# Nanobody design against a DUF721 domain-containing protein

The target was a DUF721 domain-containing protein from Betaproteobacteria.

Target sequence: MMCTLLPFTRVALGFPATTMPSPFRSPHVFSLEEAAGAAPTLAALQERIRQSDWCLQQIRPLMPAALRPHVVAGPLEDTDWCLLVRSTAASTKLRQLLPRFLERLTEQGAPIRTIRLKVQSPVR

Starting nanobody (VHH), numbered sequentially along the chain: QVQLVESGGGLVQAGGSLRLSCAASGSISSIFNMGWYRQAPGKERELVAAIWVNGDSTYYADSVKGRFTISRDNAKNTVYLQMNSLKPEDTAVYYCAANLFGGDFKYWGQGTQVTVSS

Predicted starting complex, target first:
Amino acid sequence: MMCTLLPFTRVALGFPATTMPSPFRSPHVFSLEEAAGAAPTLAALQERIRQSDWCLQQIRPLMPAALRPHVVAGPLEDTDWCLLVRSTAASTKLRQLLPRFLERLTEQGAPIRTIRLKVQSPVR
Amino acid sequence: QVQLVESGGGLVQAGGSLRLSCAASGSISSIFNMGWYRQAPGKERELVAAIWVNGDSTYYADSVKGRFTISRDNAKNTVYLQMNSLKPEDTAVYYCAANLFGGDFKYWGQGTQVTVSS
Repeated sequence: MMCTLLPFTRVALGFPATTMPSPFRSPHVFSLEEAAGAAPTLAALQERIRQSDWCLQQIRPLMPAALRPHVVAGPLEDTDWCLLVRSTAASTKLRQLLPRFLERLTEQGAPIRTIRLKVQSPVR
Repeated sequence: QVQLVESGGGLVQAGGSLRLSCAASGSISSIFNMGWYRQAPGKERELVAAIWVNGDSTYYADSVKGRFTISRDNAKNTVYLQMNSLKPEDTAVYYCAANLFGGDFKYWGQGTQVTVSS
């Protein structure tokens, strides 16, 4: 399960004429018409981003204020939701809160079964 | 403003099936996810099943997984709960709920009684 946003979605799918996921990918595996014919790709990814942001909003009040700037909503795949955390120290503190976060999401009716933490340290 | 109307509850023998419906009306374009909750007498309300409105991702409580199926008809703005292999412990008032995007509003239906006799 990847806990990172895929670069492909940011670059390619608003402008099908210009972007490939990889320069060495076979042309027959990926085409502009197939990408456009994947139909809900951009709209679906925008909706998953909105779903992830909504989940973060539900649990944000349960976080100590000092931890909130270190947490970013990450990928949501099926019922697996990823939180991106800016430091290992924040990740350690947030891990203790995960059972409470999941309880809150369940109370709010989010279709989330697991929350995963991924440390994604910015440079320095 | 959203209104949620449940239907399909009733009395059924153990092992039987029921299909609950929840029709949404009003400002439904902002509905974000929908779910079914249940509350038995003396117990806390629990989430039974949930669905993202614009996707196929679903959640089921462990106690109903494999027996209950949530689905949505986007054209009718209706969410269904197909309940199979019903057990007496499934007896509860079942509530439909919806969350709206862009706000923290959660809307509830009035509930529908499901009674499973042995």

Nothing was measured, and all structures and outcomes below are computed predictions.

## CDR2 and CDR1

In comparison to the starting design, the binder carrying N54→V in CDR2 showed a large gain in predicted affinity. The asparagine had rested against the target's helical residue E47. Valine kept that contact, and its backbone added a hydrogen bond to target Q51. The compact, branched side chain may have settled the loop against the helix. This became the working design.

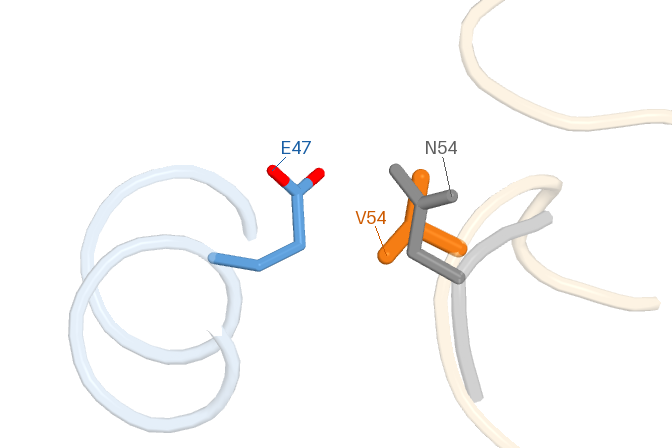
N54→V beside target E47, with the old side chain in gray, the new one in orange and the target in blue. Throughout, dashed lines are the polar contacts of just the one model drawn; only those that persist from model to model count as bonds in the text.

Bearing the CDR2 mutations A50→S and S57→L, the binder was predicted to bind much less strongly. S50 formed a hydrogen bond to the backbone of target G109 but gave up alanine's contact with P111. L57 lay against the target's D78, T79 and P111, without the hydroxyl that had bonded to D78. Binder F32 also lost touch with target R50 and Q51. Either mutation could have been responsible, and neither was kept.

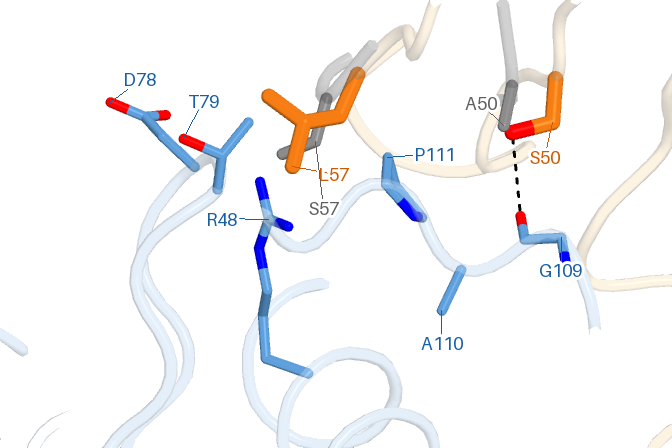
S57→L and A50→S with target R48, D78, T79, G109, A110 and P111.

N33→P in CDR1, set against the working design, came out weaker in the prediction. Proline made nonpolar contacts with the target's W54, G109 and P111, but could not reproduce asparagine's hydrogen bonds to the backbone of Q108 and G109. Binder F32 lost target Q51, and binder K106 lost its bond to Q108. The ring may have fitted poorly among the neighbors it had here, and the mutation was set aside.

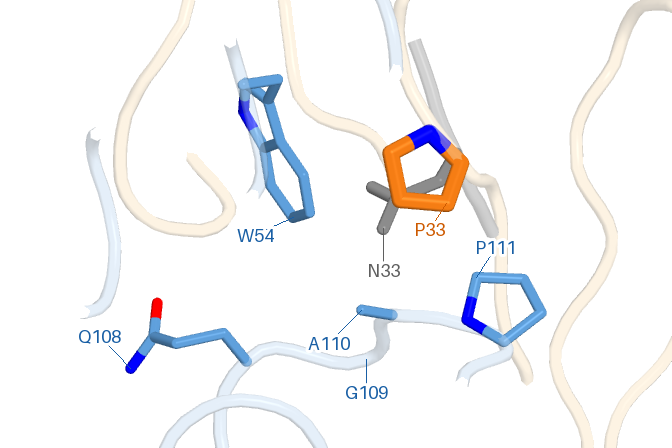
N33→P with target W54, Q108, G109, A110 and P111.

## CDR3 and the neighboring CDR1

With F101→Y and D104→T engineered into CDR3, the target was predicted to find the binder a tighter partner. Y101 kept phenylalanine's contact with target R50 and also reached W54, while binder S57 gained a hydrogen bond to target R48. Position 104 made no lasting contact before or after, though it shed a negative charge. The wider aromatic contact was a plausible cause, but the two mutations were not separated. Both entered the working design.

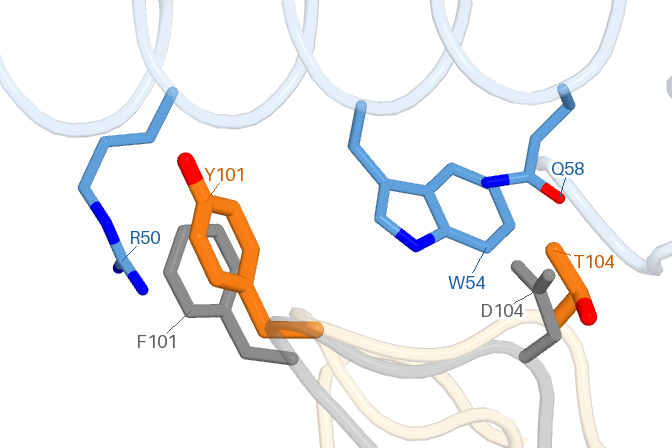
F101→Y and D104→T with target R50, W54 and Q58.

The next step modified CDR3 through G103→S, and predicted affinity fell sharply. Neither residue touched the target consistently, so direct contacts did not explain the drop. The loop may have shifted: binder Y101 traded its contact with target W54 for a hydrogen bond to E47, and binder K106 lost its bond to the backbone of target E107. The working design kept glycine.

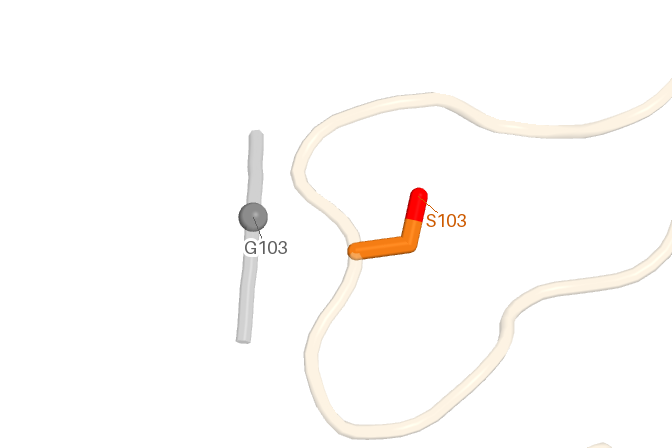
G103→S, with no target residue near enough to be drawn.

The CDR1 mutation N33→Y greatly weakened predicted binding. Asparagine had only grazed the target's W54 and Q108 to A110, and with tyrosine the complex could not be modelled reliably. A large ring probably had too little room between the helix and the loop. It was discarded.

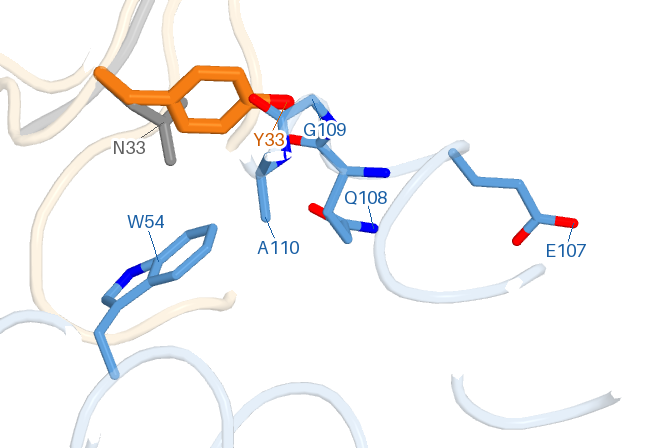
N33→Y, with the variant overlaid on the earlier pose, near target W54 and E107 to A110.

Compared with the working design, the binder carrying K106→Q in CDR3 showed a gain in predicted affinity. Lysine had bonded to the backbone of target E107 and Q108. Glutamine kept the bond to E107 and still leaned on Q108. No added contact explained the gain, though a neutral amide may be cheaper to shield from water than a charged amine. Q106 was carried forward.

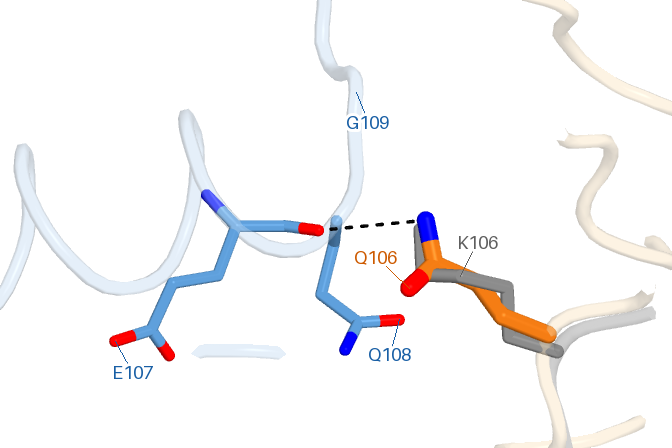
K106→Q with target E107, Q108 and G109.

Bearing N33→Q in CDR1 and A50→V in CDR2, the binder was expected to bind far less strongly. The original residues had touched target W54 and P111, respectively, and the variant yielded no trustworthy binding mode. Both replacements were larger, which suggested crowding at one or both sites. The pair was dropped.

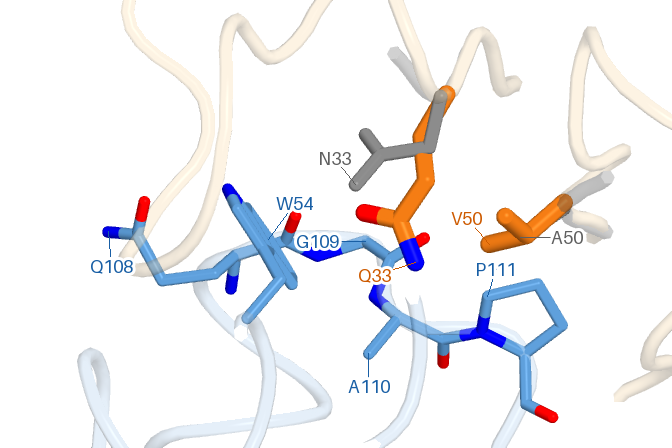
N33→Q and A50→V, overlaid on the earlier pose, with target W54 and Q108 to P111.

Y101→W in CDR3 versus the working design was much weaker by prediction. Tyrosine had lain against target R50, with its backbone bonded to W54. Tryptophan spread over E47, R50, Q51 and W54 and hydrogen-bonded to E47. However, binder F32 lost target R50 and Q51, and binder S57 lost R48. The bigger ring seemed to win its contacts at the expense of other residues, and Y101 stayed.

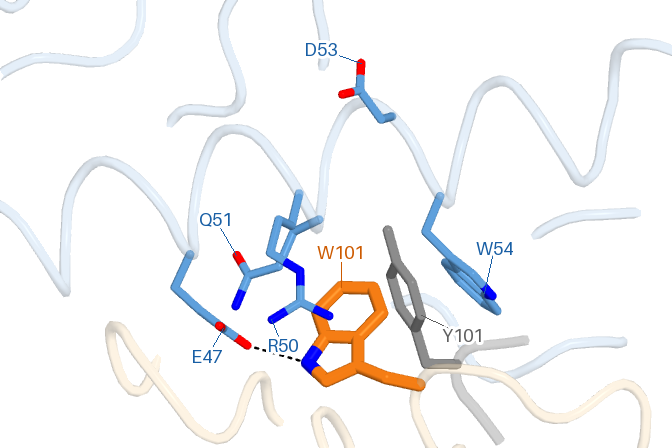
Y101→W with target E47, R50, Q51, D53 and W54.

## CDR2 against the target's helix and loops

With S57→F built into CDR2, the target was predicted to find the binder a much looser partner. Serine had hydrogen-bonded to target R48 and to both the side chain and backbone of D78. Phenylalanine instead pressed against R48, Q51, L76 and P111, while binder Y37 and A50 lost their contacts with target G109 and P111. Together with the leucine variant, this suggested that the charged patch suited a small polar residue. S57 was retained.

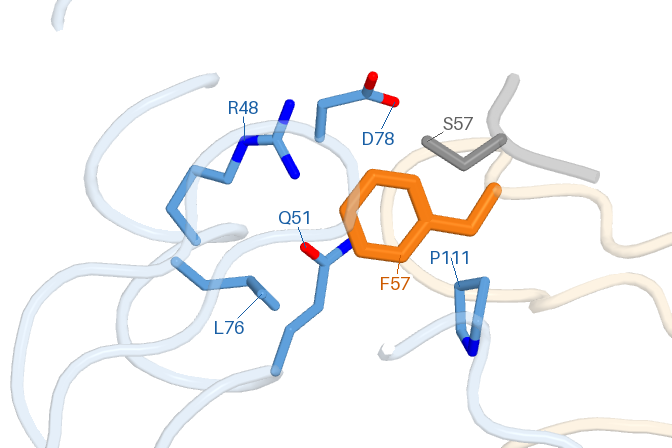
S57→F, with the old binder overlaid on the new pose, among target R48, Q51, L76, D78 and P111.

The binder was next modified through N33→V, A50→G, W52→Y and S57→D, and its predicted affinity fell steeply. No dependable complex emerged. Binder W52 had bridged the target's Q51, W54, C55, L76 and P111, a span that tyrosine might not fill, and D57 would have put a negative charge beside target D78. These causes could not be told apart, and the set was discarded.

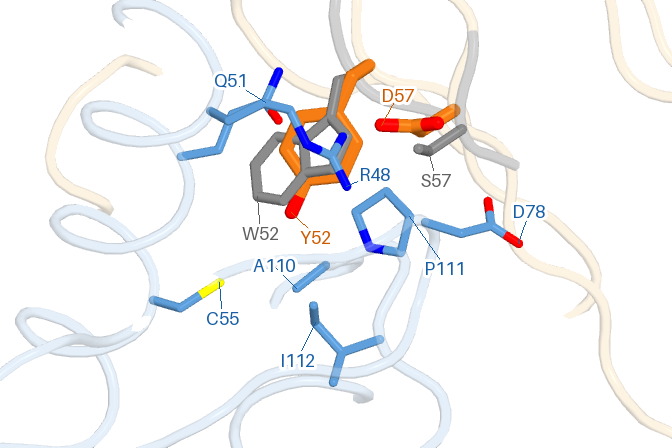
W52→Y and S57→D, overlaid on the earlier pose, with target R48, Q51, C55, D78 and A110 to I112.

The CDR2 pair A50→K and W52→H severely weakened predicted binding. Again the binder could not be placed with confidence. Lysine put a long, charged chain where a methyl group had met target P111, and histidine offered less nonpolar surface than tryptophan. Either could have disrupted this largely hydrophobic patch, so the working design stood.

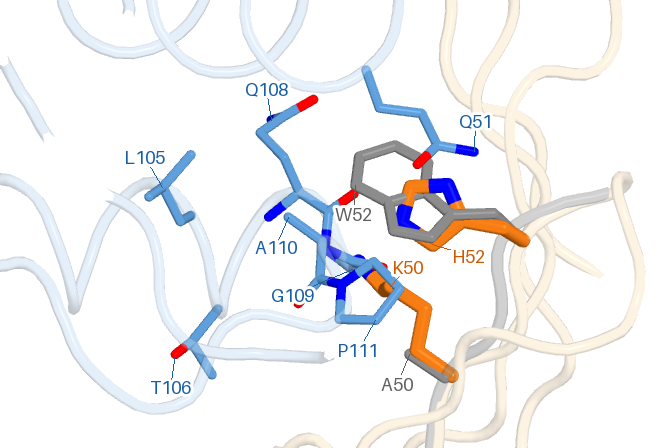
W52→H and A50→K, overlaid on the earlier pose, with target Q51, L105, T106 and Q108 to P111.

## The CDR loops around target W54

In comparison to the working design, the binder carrying F32→V in CDR1 showed essentially no change in predicted affinity. Valine kept the contact with target W54 but lost R50 and Q51. Meanwhile binder Y101 bonded to target E47, the backbone of binder G103 bonded to Q58, and binder W52 reached I112. These gains may have offset the loss, making the phenyl ring dispensable. The mutation was not adopted.

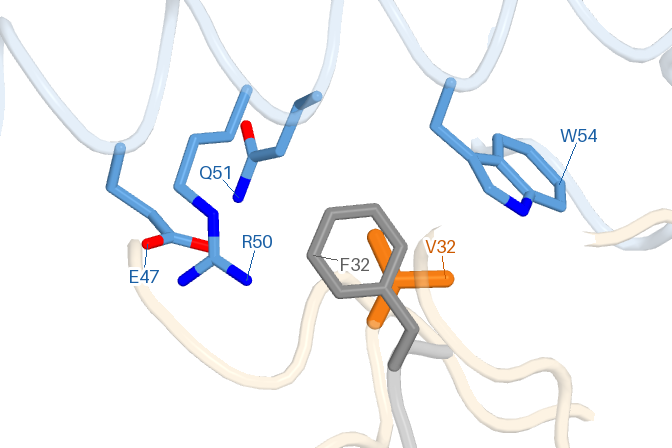
F32→V with target E47, R50, Q51 and W54.

Bearing F32→A, N33→P, S57→T and G103→S, the binder was predicted to bind more strongly. A32 and P33 both touched target W54, and P33 also met G109. T57 stayed against target D78, though without serine's hydrogen bonds. CDR3 engaged the helix more closely: the backbone of S103 bonded to target W54, Q57 and Q58, that of G102 bonded to Q57, and Y101 added E47 and Q51.

N33→P and G103→S had each been unfavorable alone, so their effects evidently depended on context. Removing the bulk of F32 may have made room for the loops to rearrange, but no single mutation could be credited. All four joined the working design.

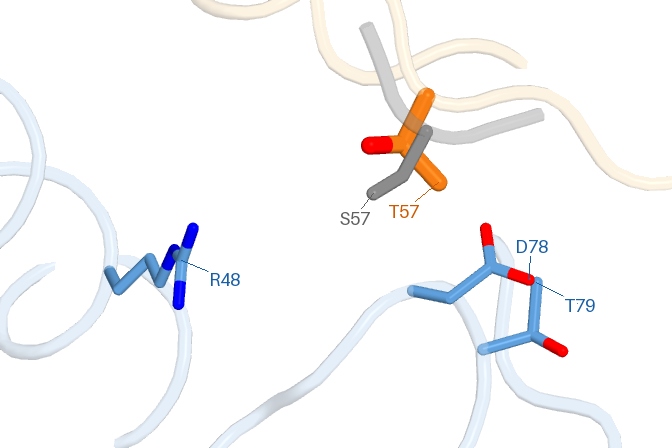
S57→T with target R48, D78 and T79.

S30→L, V54→P, Y59→G and G102→Y, taken together against the working design, were far weaker in the prediction. No reliable pose was found. Binder S30 had only brushed target R50, but the other positions were more involved. Proline lacks a backbone NH, which may have cost the bond from binder position 54 to target Q51. Glycine removed the ring lying on target P111 and R113, and Y102 added bulk where the backbone had met Q57. The cause was unresolved, and none was kept.

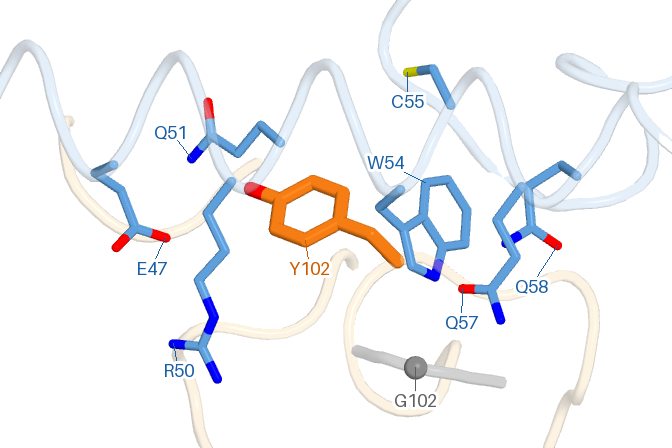
G102→Y, overlaid on the earlier pose, with target E47, R50, Q51, W54, C55, Q57 and Q58.

With A50→N in CDR2 and T104→L in CDR3, the target was expected to find the binder a far looser partner. N50 added hydrogen bonds to the backbone of target G109 and A110, and L104 preserved threonine's contacts with Q57, Q58 and Q108. Yet binder L47, S103 and Q106 lost contacts with target G109, W54 and Q108, respectively. One or both larger side chains may have nudged the surfaces apart. The pair was dropped.

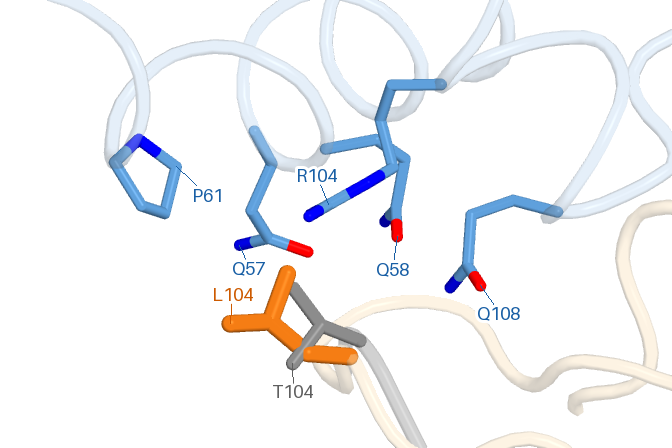
T104→L with target Q57, Q58, P61, R104 and Q108.

## What the target favored

The best design carried F32→A, N33→P, N54→V, S57→T, F101→Y, G103→S, D104→T and K106→Q. Its interface was modelled with confidence, and it was predicted to bind far better than the start.

Final sequence: QVQLVESGGGLVQAGGSLRLSCAASGSISSIAPMGWYRQAPGKERELVAAIWVVGDTTYYADSVKGRFTISRDNAKNTVYLQMNSLKPEDTAVYYCAANLYGSTFQYWGQGTQVTVSS

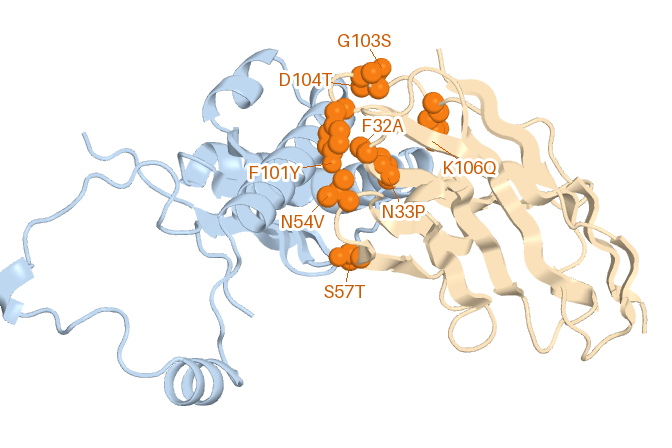
The final complex, with the target in pale blue, the binder in pale orange and the mutated side chains as orange spheres.

The predictions favored a binder that surrounded target W54 and gripped the stretch from T106 to R113. Binder W52 bridged the two with its large aromatic ring, beside a small nonpolar A50. Every variant that changed either fared badly, although always alongside other mutations. Along the target's helix, the preferred binder residues were valine at 54, tyrosine at 101, and a compact G102, S103 and T104 whose backbone supplied hydrogen bonds. Small A32 and P33 were favored in combination with S103 and T57.

Binder position 57 suited serine or threonine beside target D78, and position 106 suited neutral glutamine beside E107 and Q108. The binder's framework, never mutated, also contributed: Y37 bonded to the backbone of target E107 and G109, L47 lay on T106 and G109, and D62 formed a salt bridge with R113, next to the CDR2 residue Y59.

The predictions argued against bulky side chains at binder positions 33, 50 and 57, and against tryptophan at 101. Extra local contacts were repeatedly accompanied by losses elsewhere, so the modelled target favored a close overall fit above added bulk.